A binder at this site on an FeS cluster biogenesis domain-containing protein faces a mixed chemical problem. Aromatic and aliphatic side chains lie among glutamates, an arginine and exposed backbone, and polar groups that are shielded from water need new partners.

Target sequence: MKLEISQEAAQWYKEELELQANQSLRLFVRYGGVGGLQPGFSLAVKPEQPKEPLTQTSKEEITFYIEEEDSWYFDGHDLTVKYDASLDEPSFDYNETA

Starting nanobody (VHH): QVQLQESGGGLVQPGGSLRLSCAASGRTYPIVEGSWFRQAPGKEREFVAVARWSLGITFYADSVQGRFTVSRDDAKNTVYLQMNSLKPEDTAVYYCAIAIRLRNGGFIEYWGQGTQVTVSS

Structure prediction before any mutation:
């Protein structure tokens, strides 16, 4: 699976969480919420150092990554993190892997 | 932005009680989850308690079950950890974490700076 993040979304997280250069932000699966890829689960984010990353990308000097243990959630999809200007929030686009 | 201010830690004798507070400021979104973790010197951070209020779920680590209680005050945007019957093995830095749900479906987890709890005679 592939993880992409727009510059605007990365900057939003950097400012919201006051991240410093070379910090890592984990996107992880948690129980609860609505609008996730699989029923009953949603993505969340937190600052955390990688242990066994499945995929990662760097933007704004921050490493964004998904851990191998969360791979089951994406099941044949790639993730693009974009910025939703109307809500002033990041958004998650799940796209089937070609 | 959301900022968390933890308070209520300190030195207490075995068998005593403390109430930790975790006050959130900076956002109007309701706190949907509150959790507590702790880290003793030389050990990994471990789970203590979680309340997921939108789901009606509360869960505690076995080591604290029956002694610790998580609660919240919605008017103050504050999460609490009531700690009773404290033991020396409860000595640790305690961290609160809250989850806020974004309008487009995601969550952001915010963490406090930690507060020291020391249980010693």
């Amino acid at each position: 699976m592939k993880l992409e993040i727009s510059q605007e979304a990365a900057q939003w997280y950097k400012e919201e969480l006051e991240l410093q250069a070379n910090q890592s932000l984990r996107l992880f699966v948690r129980y609860g919420g609505v609008g996730g890829l699989q029923p009953g689960f949603s993505l969340a984010v937190k600052p955390e150092q990688p242990k066994e990353p499945l995929t990662q990308t760097s933007k704004e000097e921050i490493t964004f990554y998904i851990e191998e243990e969360d791979s089951w959630y994406f099941d044949g999809h790639d993730l693009t993190v974009k910025y939703d200007a109307s809500l002033d929030e990041p958004s998650f686009d799940y796209n089937e892997t070609a | 932005q959301v900022q968390l201010q933890e308070s209520g830690g300190g030195l207490v004798q075995p068998g005593g009680s403390l109430r930790l507070s975790c006050a959130a400021s900076g956002r109007t979104y309701p706190i949907v989850e509150g959790s507590w973790f702790r880290q003793a010197p030389g050990k990994e951070r471990e789970f203590v308690a979680v309340a997921r209020w939108s789901l009606g779920i509360t869960f505690y680590a076995d080591s604290v079950q029956g002694r610790f209680t998580v609660s919240r005050d919605d008017a103050k945007n504050t999460v609490y950890l009531q700690m009773n019957s404290l033991k020396p093995e409860d000595t640790a830095v305690y961290y609160c974490a809250i989850a806020i749900r974004l309008r487009n479906g995601g969550f952001i987890e915010y963490w406090g700076q930690g507060t020291q709890v020391t249980v010693s005679s």

All structures and outcomes here are computed predictions, not measurements. Numbering runs sequentially along each chain, without an antibody scheme. Every replacement is made in the binder, and each mutant is compared with the parent sequence, the best design up to that point. At the outset, most contacts come from the binder's third complementarity-determining loop, CDR3.

## Mutant 1: positions 99 and 108

Ala99→Ser/Ile108→Arg is predicted to impair binding severely. In the parent sequence, Ile108 rests against target Trp12 and Val45, while Ala99 only grazes target Arg30. The mutant cannot be placed reliably. A charge in that nonpolar patch is a plausible cause, though the two replacements are not separated.

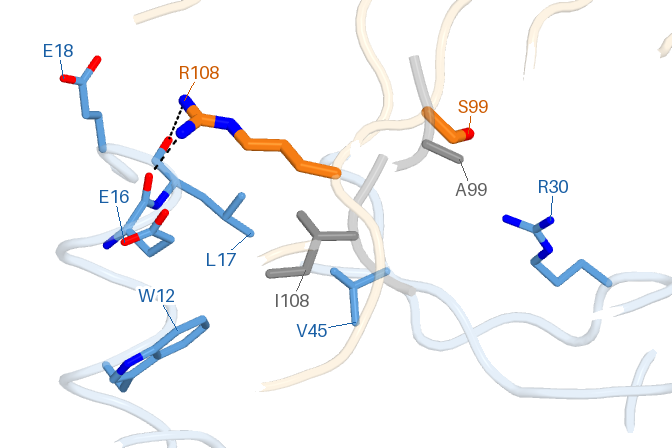
Ala99→Ser/Ile108→Arg, with old side chains gray, new ones orange, and target residues including Trp12, Arg30 and Val45 blue. Each close-up shows one of several predicted models, with close polar atoms joined by dashes; some don't hold up in repeat predictions, and the text doesn't count them.

## Mutant 2: positions 102 and 107

With Leu102→Val/Phe107→Gly, predicted affinity decreases sharply. Leu102 contacts target Trp12 and Glu89; Phe107 covers target Arg30, Gly32, Gly33, Ser42 and Ala44, and pairs its backbone with target Leu43 and Val45. No dependable complex emerges, perhaps because smaller side chains cover less surface and glycine loosens the loop.

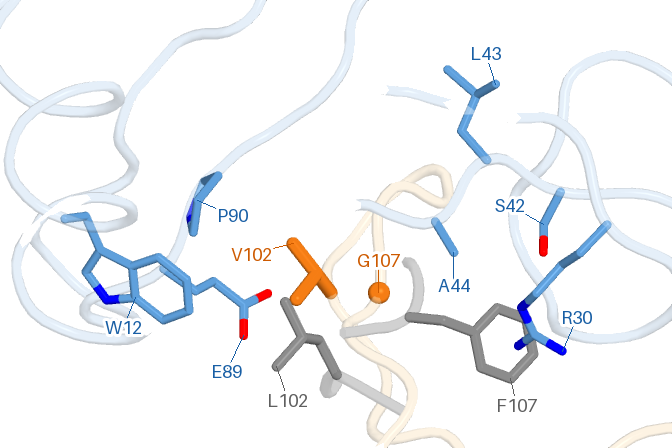
Leu102→Val/Phe107→Gly beside target Trp12, Arg30, Ala44 and Glu89.

## Mutant 3: positions 103 and 106

Arg103→Glu/Gly106→Arg greatly decreases predicted affinity. Arg103 forms a salt bridge with target Glu89, and Gly106 lightly touches target Leu43 and Phe92. The new arrangement is uncertain, but glutamate could repel target Glu89, and arginine could crowd the space around the glycine.

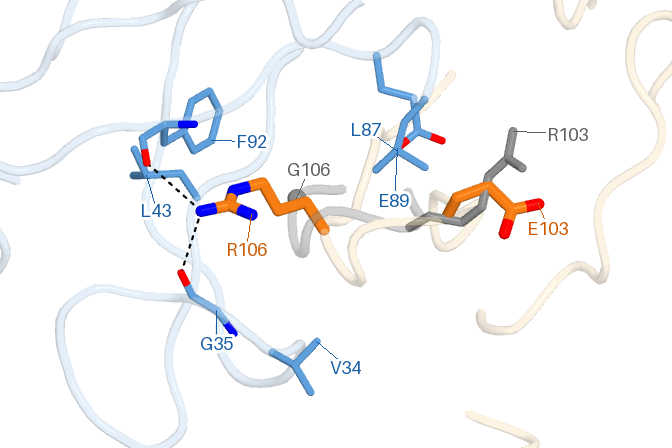
Arg103→Glu/Gly106→Arg near target Leu43, Glu89 and Phe92.

## Mutant 4: position 107

Phe107→Pro is predicted to impair binding. Proline retains contact with target Arg30 and Ala44 and the backbone hydrogen bond to target Val45, but loses the one to target Leu43. Neighbouring Ile108 shifts from target Val45 to Tyr13. Proline has no amide hydrogen, so it probably pairs poorly with this strand.

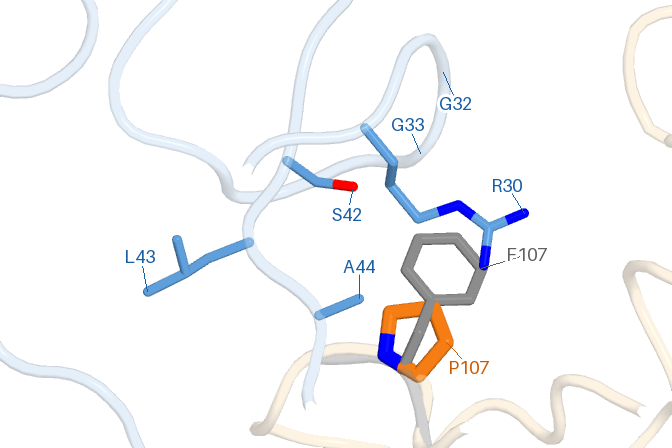
Phe107→Pro beside target Arg30, Leu43 and Ala44.

## Mutant 5: positions 102 and 103

Leu102→Ile/Arg103→Pro leaves predicted affinity about the same and is not kept. Position 102 loses contact with target Trp12, and position 103 loses its bonds to target Glu89. Binder Asn104 trades hydrogen bonds to target Glu89 and Pro90 for one to Phe92, which may compensate. The salt bridge appears dispensable here.

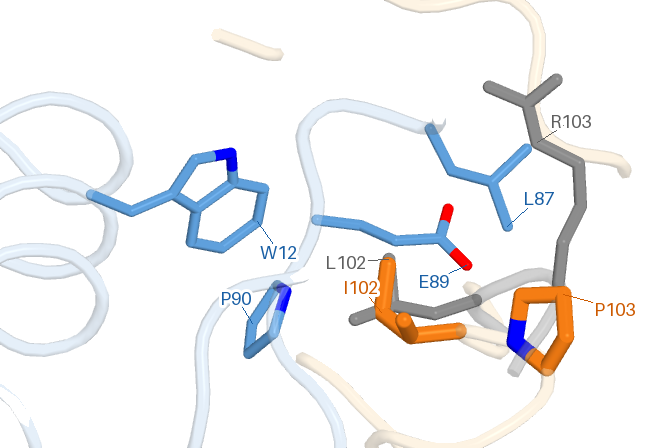
Leu102→Ile/Arg103→Pro with target Trp12, Leu87 and Glu89.

## Mutant 6: positions 99 and 109

Predicted affinity decreases with Ala99→Leu/Glu109→Asp. Glu109 forms a salt bridge with target Arg30, pairs with the backbone of target Val45 and lies against target Lys46. The mutant has no trustworthy placement; aspartate may be too short, or leucine too bulky beside target Arg30.

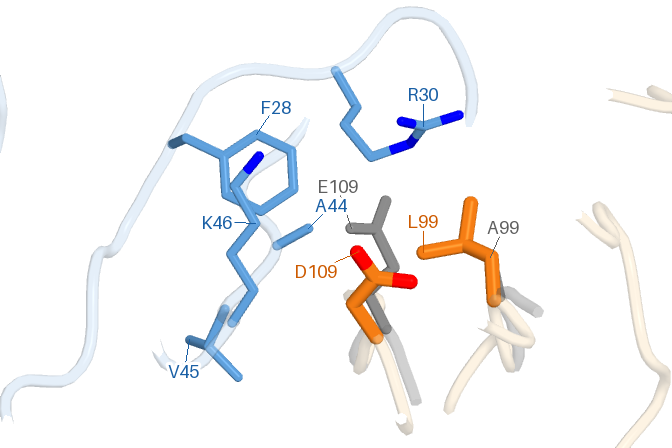
Ala99→Leu/Glu109→Asp near target Arg30, Val45 and Lys46.

## Mutant 7: position 108

Ile108→Tyr is predicted to impair binding greatly. Isoleucine's fit against target Trp12 and Val45 gives way to an unresolved complex. This single replacement suggests that the patch suits a compact aliphatic group better than a large ring bearing a hydroxyl.

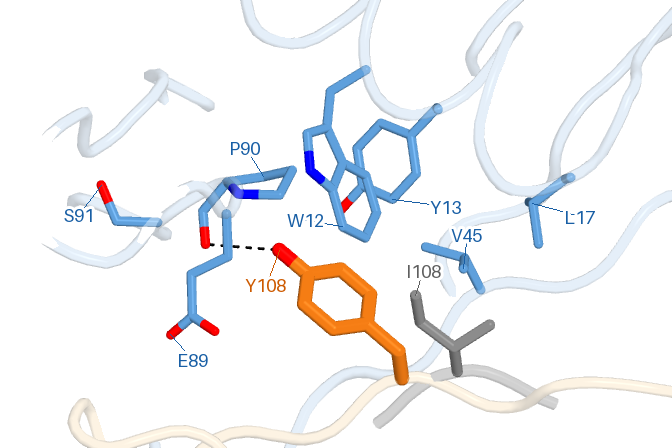
Ile108→Tyr among target Trp12, Tyr13, Leu17 and Val45.

## Mutant 8: positions 33 and 105

For Glu33→Leu/Gly105→Leu, the decrease in predicted affinity is large. Binder Glu33, in CDR1, pairs with the charge of target Arg30, while Gly105 brushes target Val34 and Ser42. Removing the acid or crowding the loop could be responsible, but there is no reliable structure to distinguish them.

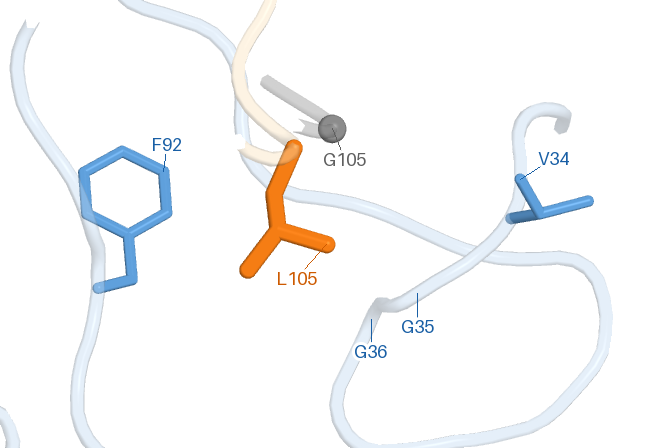
Gly105→Leu beside target Val34, Gly35 and Phe92.

## Mutant 9: position 103

Arg103→Lys makes essentially no difference to predicted affinity, so arginine stays. Lysine keeps the backbone hydrogen bond to target Glu89 and contacts target Leu87, but forms no salt bridge. Binder Gly105 gains a backbone bond to target Val34. Again, the ion pair seems optional.

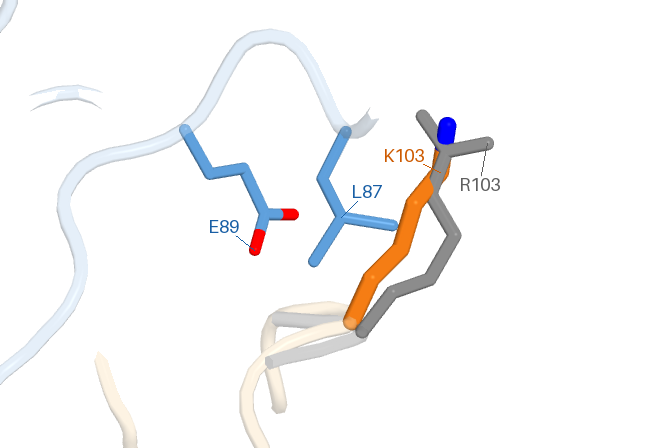
Arg103→Lys with target Leu87 and Glu89.

## Mutant 10: position 106

Gly106→Met decreases predicted affinity. Glycine makes only glancing contact with target Leu43 and Phe92, and the methionine mutant finds no convincing position. Despite those nonpolar neighbours, the loop may need glycine's small size or backbone freedom.

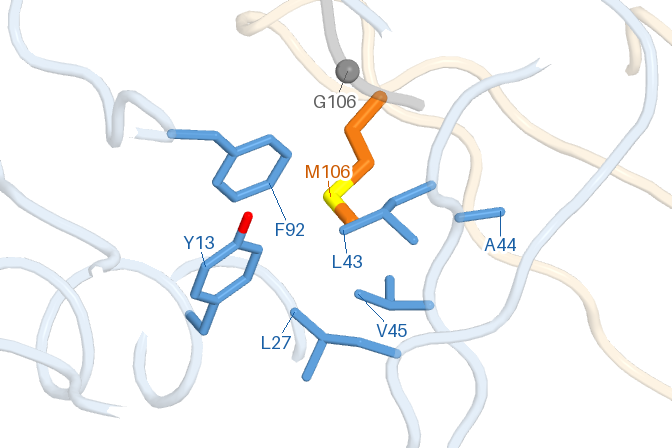
Gly106→Met near target Leu43, Val45 and Phe92.

## Mutant 11: positions 106 and 109

Gly106→Phe/Glu109→Gln is predicted to impair binding. It adds bulk near target Leu43 and removes a charge that partners target Arg30. Either could matter, and the modelled complex is too uncertain to say which.

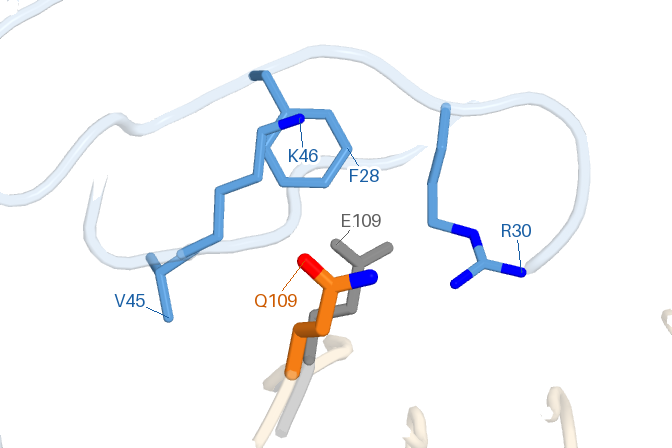
Glu109→Gln beside target Phe28, Arg30 and Lys46.

## Mutant 12: positions 104 and 107

With Asn104→Thr/Phe107→Glu, predicted affinity increases greatly, and this becomes the parent sequence. Glu107 exchanges broad aromatic contact for a salt bridge with target Arg30, preserving the backbone bonds to target Leu43 and Val45. Thr104 adds a hydrogen bond to target Glu89 and packing against target Glu89 and Pro90. In CDR2, Arg52 and Ser54 gain bonds to the target backbone. Charge pairing and closer packing may both contribute; neither replacement is tested alone.

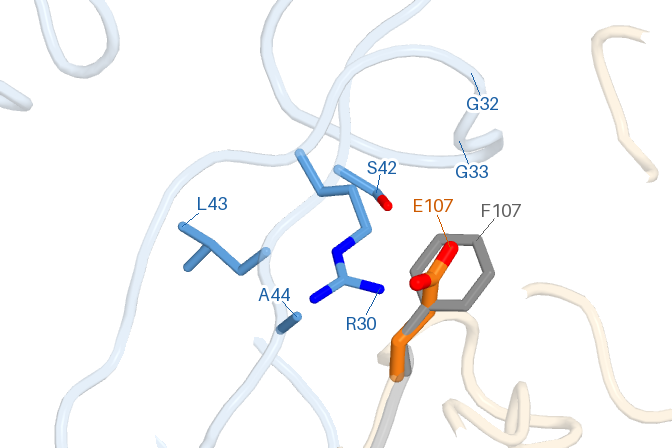
Phe107→Glu with target Arg30, Ser42, Leu43 and Ala44.

## Mutant 13: position 107

Glu107→Pro is predicted to impair binding severely. It removes the acid facing target Arg30 and the amide hydrogen available for strand pairing, and no credible complex results. Proline thus fares worse here than either phenylalanine or glutamate.

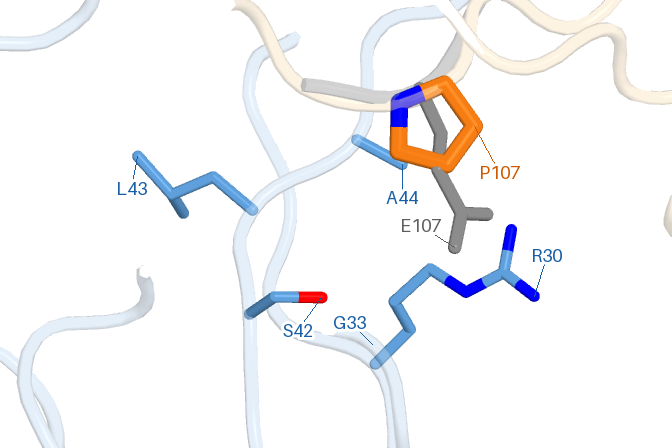
Glu107→Pro near target Arg30, Leu43 and Ala44.

## Mutant 14: positions 52 and 54

Arg52→Tyr/Ser54→Asp is predicted to improve binding, and both replacements are carried forward. Arg52 holds a positive charge close to target Arg30, whereas tyrosine lies against target Tyr31. Asp54 forms a salt bridge with target Arg30 and bonds to the backbone of target Gly33 instead of Gly32. Better charge matching in CDR2 is a likely explanation, although binder Arg101 now approaches the same target arginine.

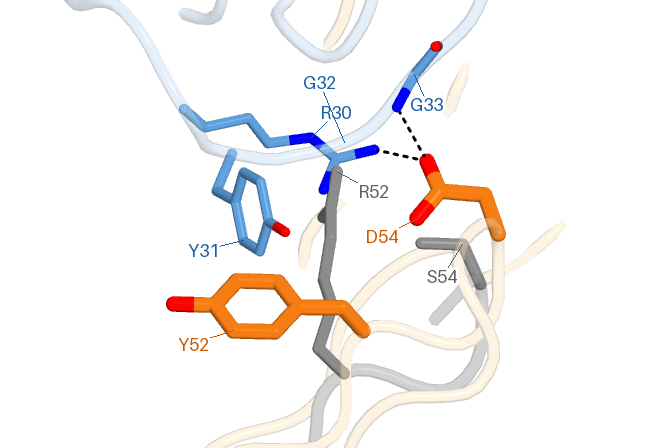
Arg52→Tyr/Ser54→Asp beside target Arg30, Tyr31, Gly32 and Gly33.

## Mutant 15: position 103

Predicted affinity increases with Arg103→His, which joins the parent sequence. Histidine keeps contact with target Leu87 and Glu89, making a hydrogen bond to the latter in place of the salt bridge. Elsewhere, binder Asp54 loses its bonds to target Arg30 and Gly33 and settles against target Val34. A compact polar ring may suit position 103, but the contacts do not clearly explain the gain.

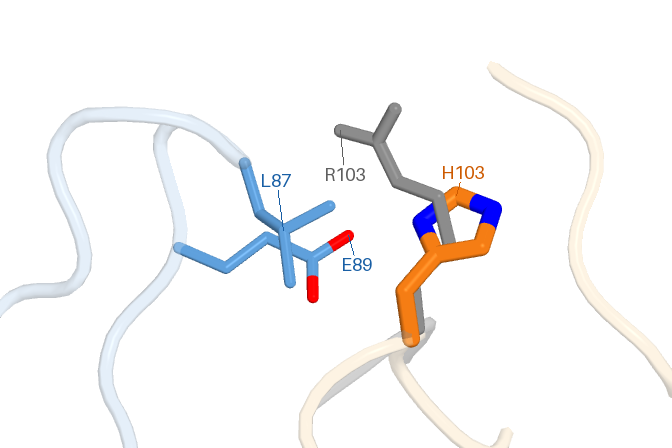
Arg103→His with target Leu87 and Glu89.

## Mutant 16: positions 27 and 110

Arg27→Gly/Tyr110→Ser brings a large decrease in predicted affinity. In the parent sequence, Arg27 of CDR1 forms a salt bridge with target Glu89, while Tyr110 bonds to target Glu16 and leans on target Leu17. Neither smaller residue maintains contact, suggesting that at least one of the original side chains is an important support.

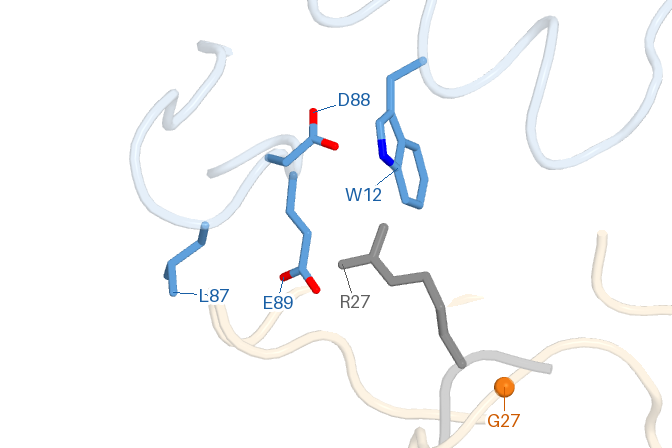
Arg27→Gly near target Trp12, Asp88 and Glu89.

## Mutant 17: positions 101 and 102

Arg101→Gly/Leu102→Arg is predicted to impair binding strongly. The contacts explain this poorly: a like charge near target Arg30 disappears, and Arg102 gains a salt bridge with target Glu16 while still touching target Trp12. Possible costs are a looser loop, lost leucine packing against target Glu89 and Pro90, and binder Tyr29 losing its bond to target Glu89.

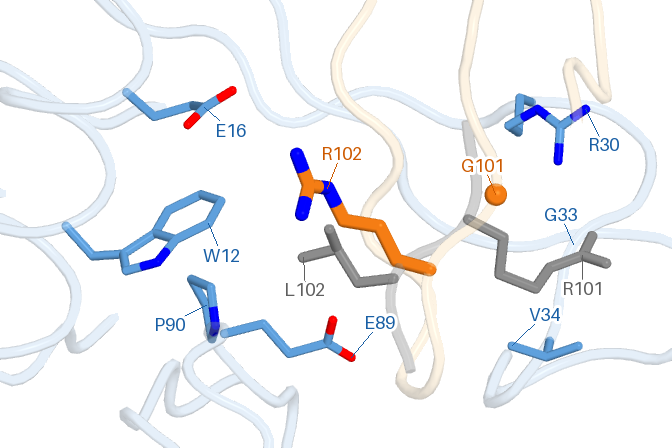
Arg101→Gly/Leu102→Arg among target Trp12, Glu16, Arg30 and Glu89.

## Mutant 18: positions 55 and 102

With Leu55→Glu/Leu102→Thr, predicted affinity decreases. Position 55 gives up contact with target Tyr31 and bonds to the backbone of target Gly33. Thr102 bonds to target Glu89 but loses target Trp12 and Pro90. The new hydrogen bonds apparently do not repay the lost nonpolar contact.

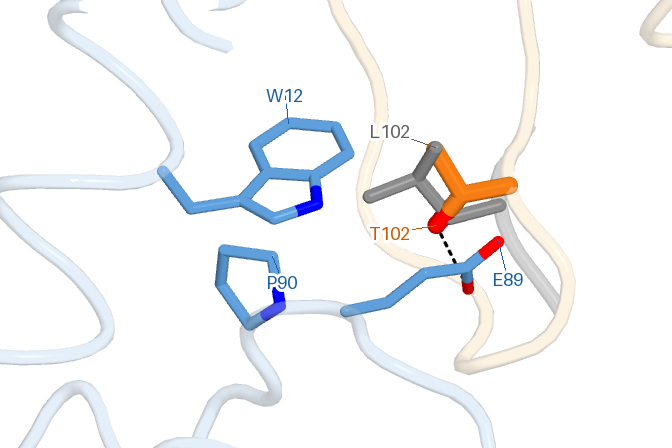
Leu102→Thr beside target Trp12, Glu89 and Pro90.

## What the predictions favor

The best design overall is mutant 15, carrying Arg52→Tyr/Ser54→Asp/Arg103→His/Asn104→Thr/Phe107→Glu. Its predicted affinity is far above that of the start, and its interface is modelled with confidence.

Final sequence: QVQLQESGGGLVQPGGSLRLSCAASGRTYPIVEGSWFRQAPGKEREFVAVAYWDLGITFYADSVQGRFTVSRDDAKNTVYLQMNSLKPEDTAVYYCAIAIRLHTGGEIEYWGQGTQVTVSS

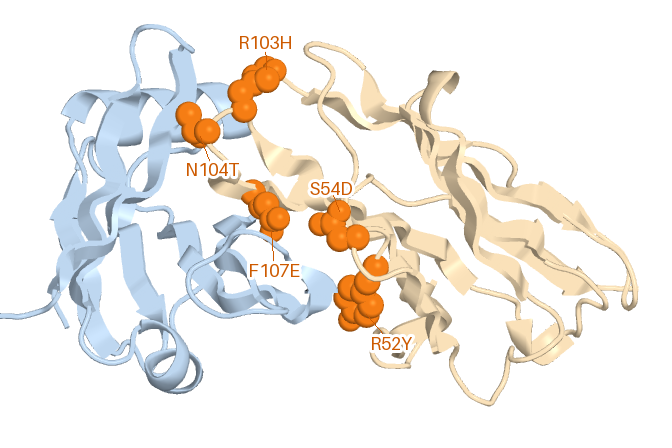
The whole final complex, with the target pale blue, the binder pale orange and side chains that differ from the start as orange spheres.

The predictions favor a CDR3 that pairs its backbone with target Val45 through positions 107 and 109. Between them, isoleucine at 108 fits the nonpolar patch of target Trp12, Tyr13, Leu17 and Val45. Target Arg30 is best surrounded by acids, notably binder Glu33 and Glu107, with Tyr52 and Leu55 covering target Tyr31. Around target Glu89, the preferred binder residues are an aliphatic one at 102, histidine at 103 and threonine at 104, supported by Arg27. Binder Tyr110 reaches the target helix at Glu16 and Leu17. Several of these preferences rest on paired replacements and remain tentative.

The predictions argue against proline at 107, tyrosine or arginine at 108, and bulk in place of Gly106 and possibly Gly105. They also disfavor trimming Arg27 and Tyr110 together, or trading the nonpolar contacts at 55 and 102 for polar bonds.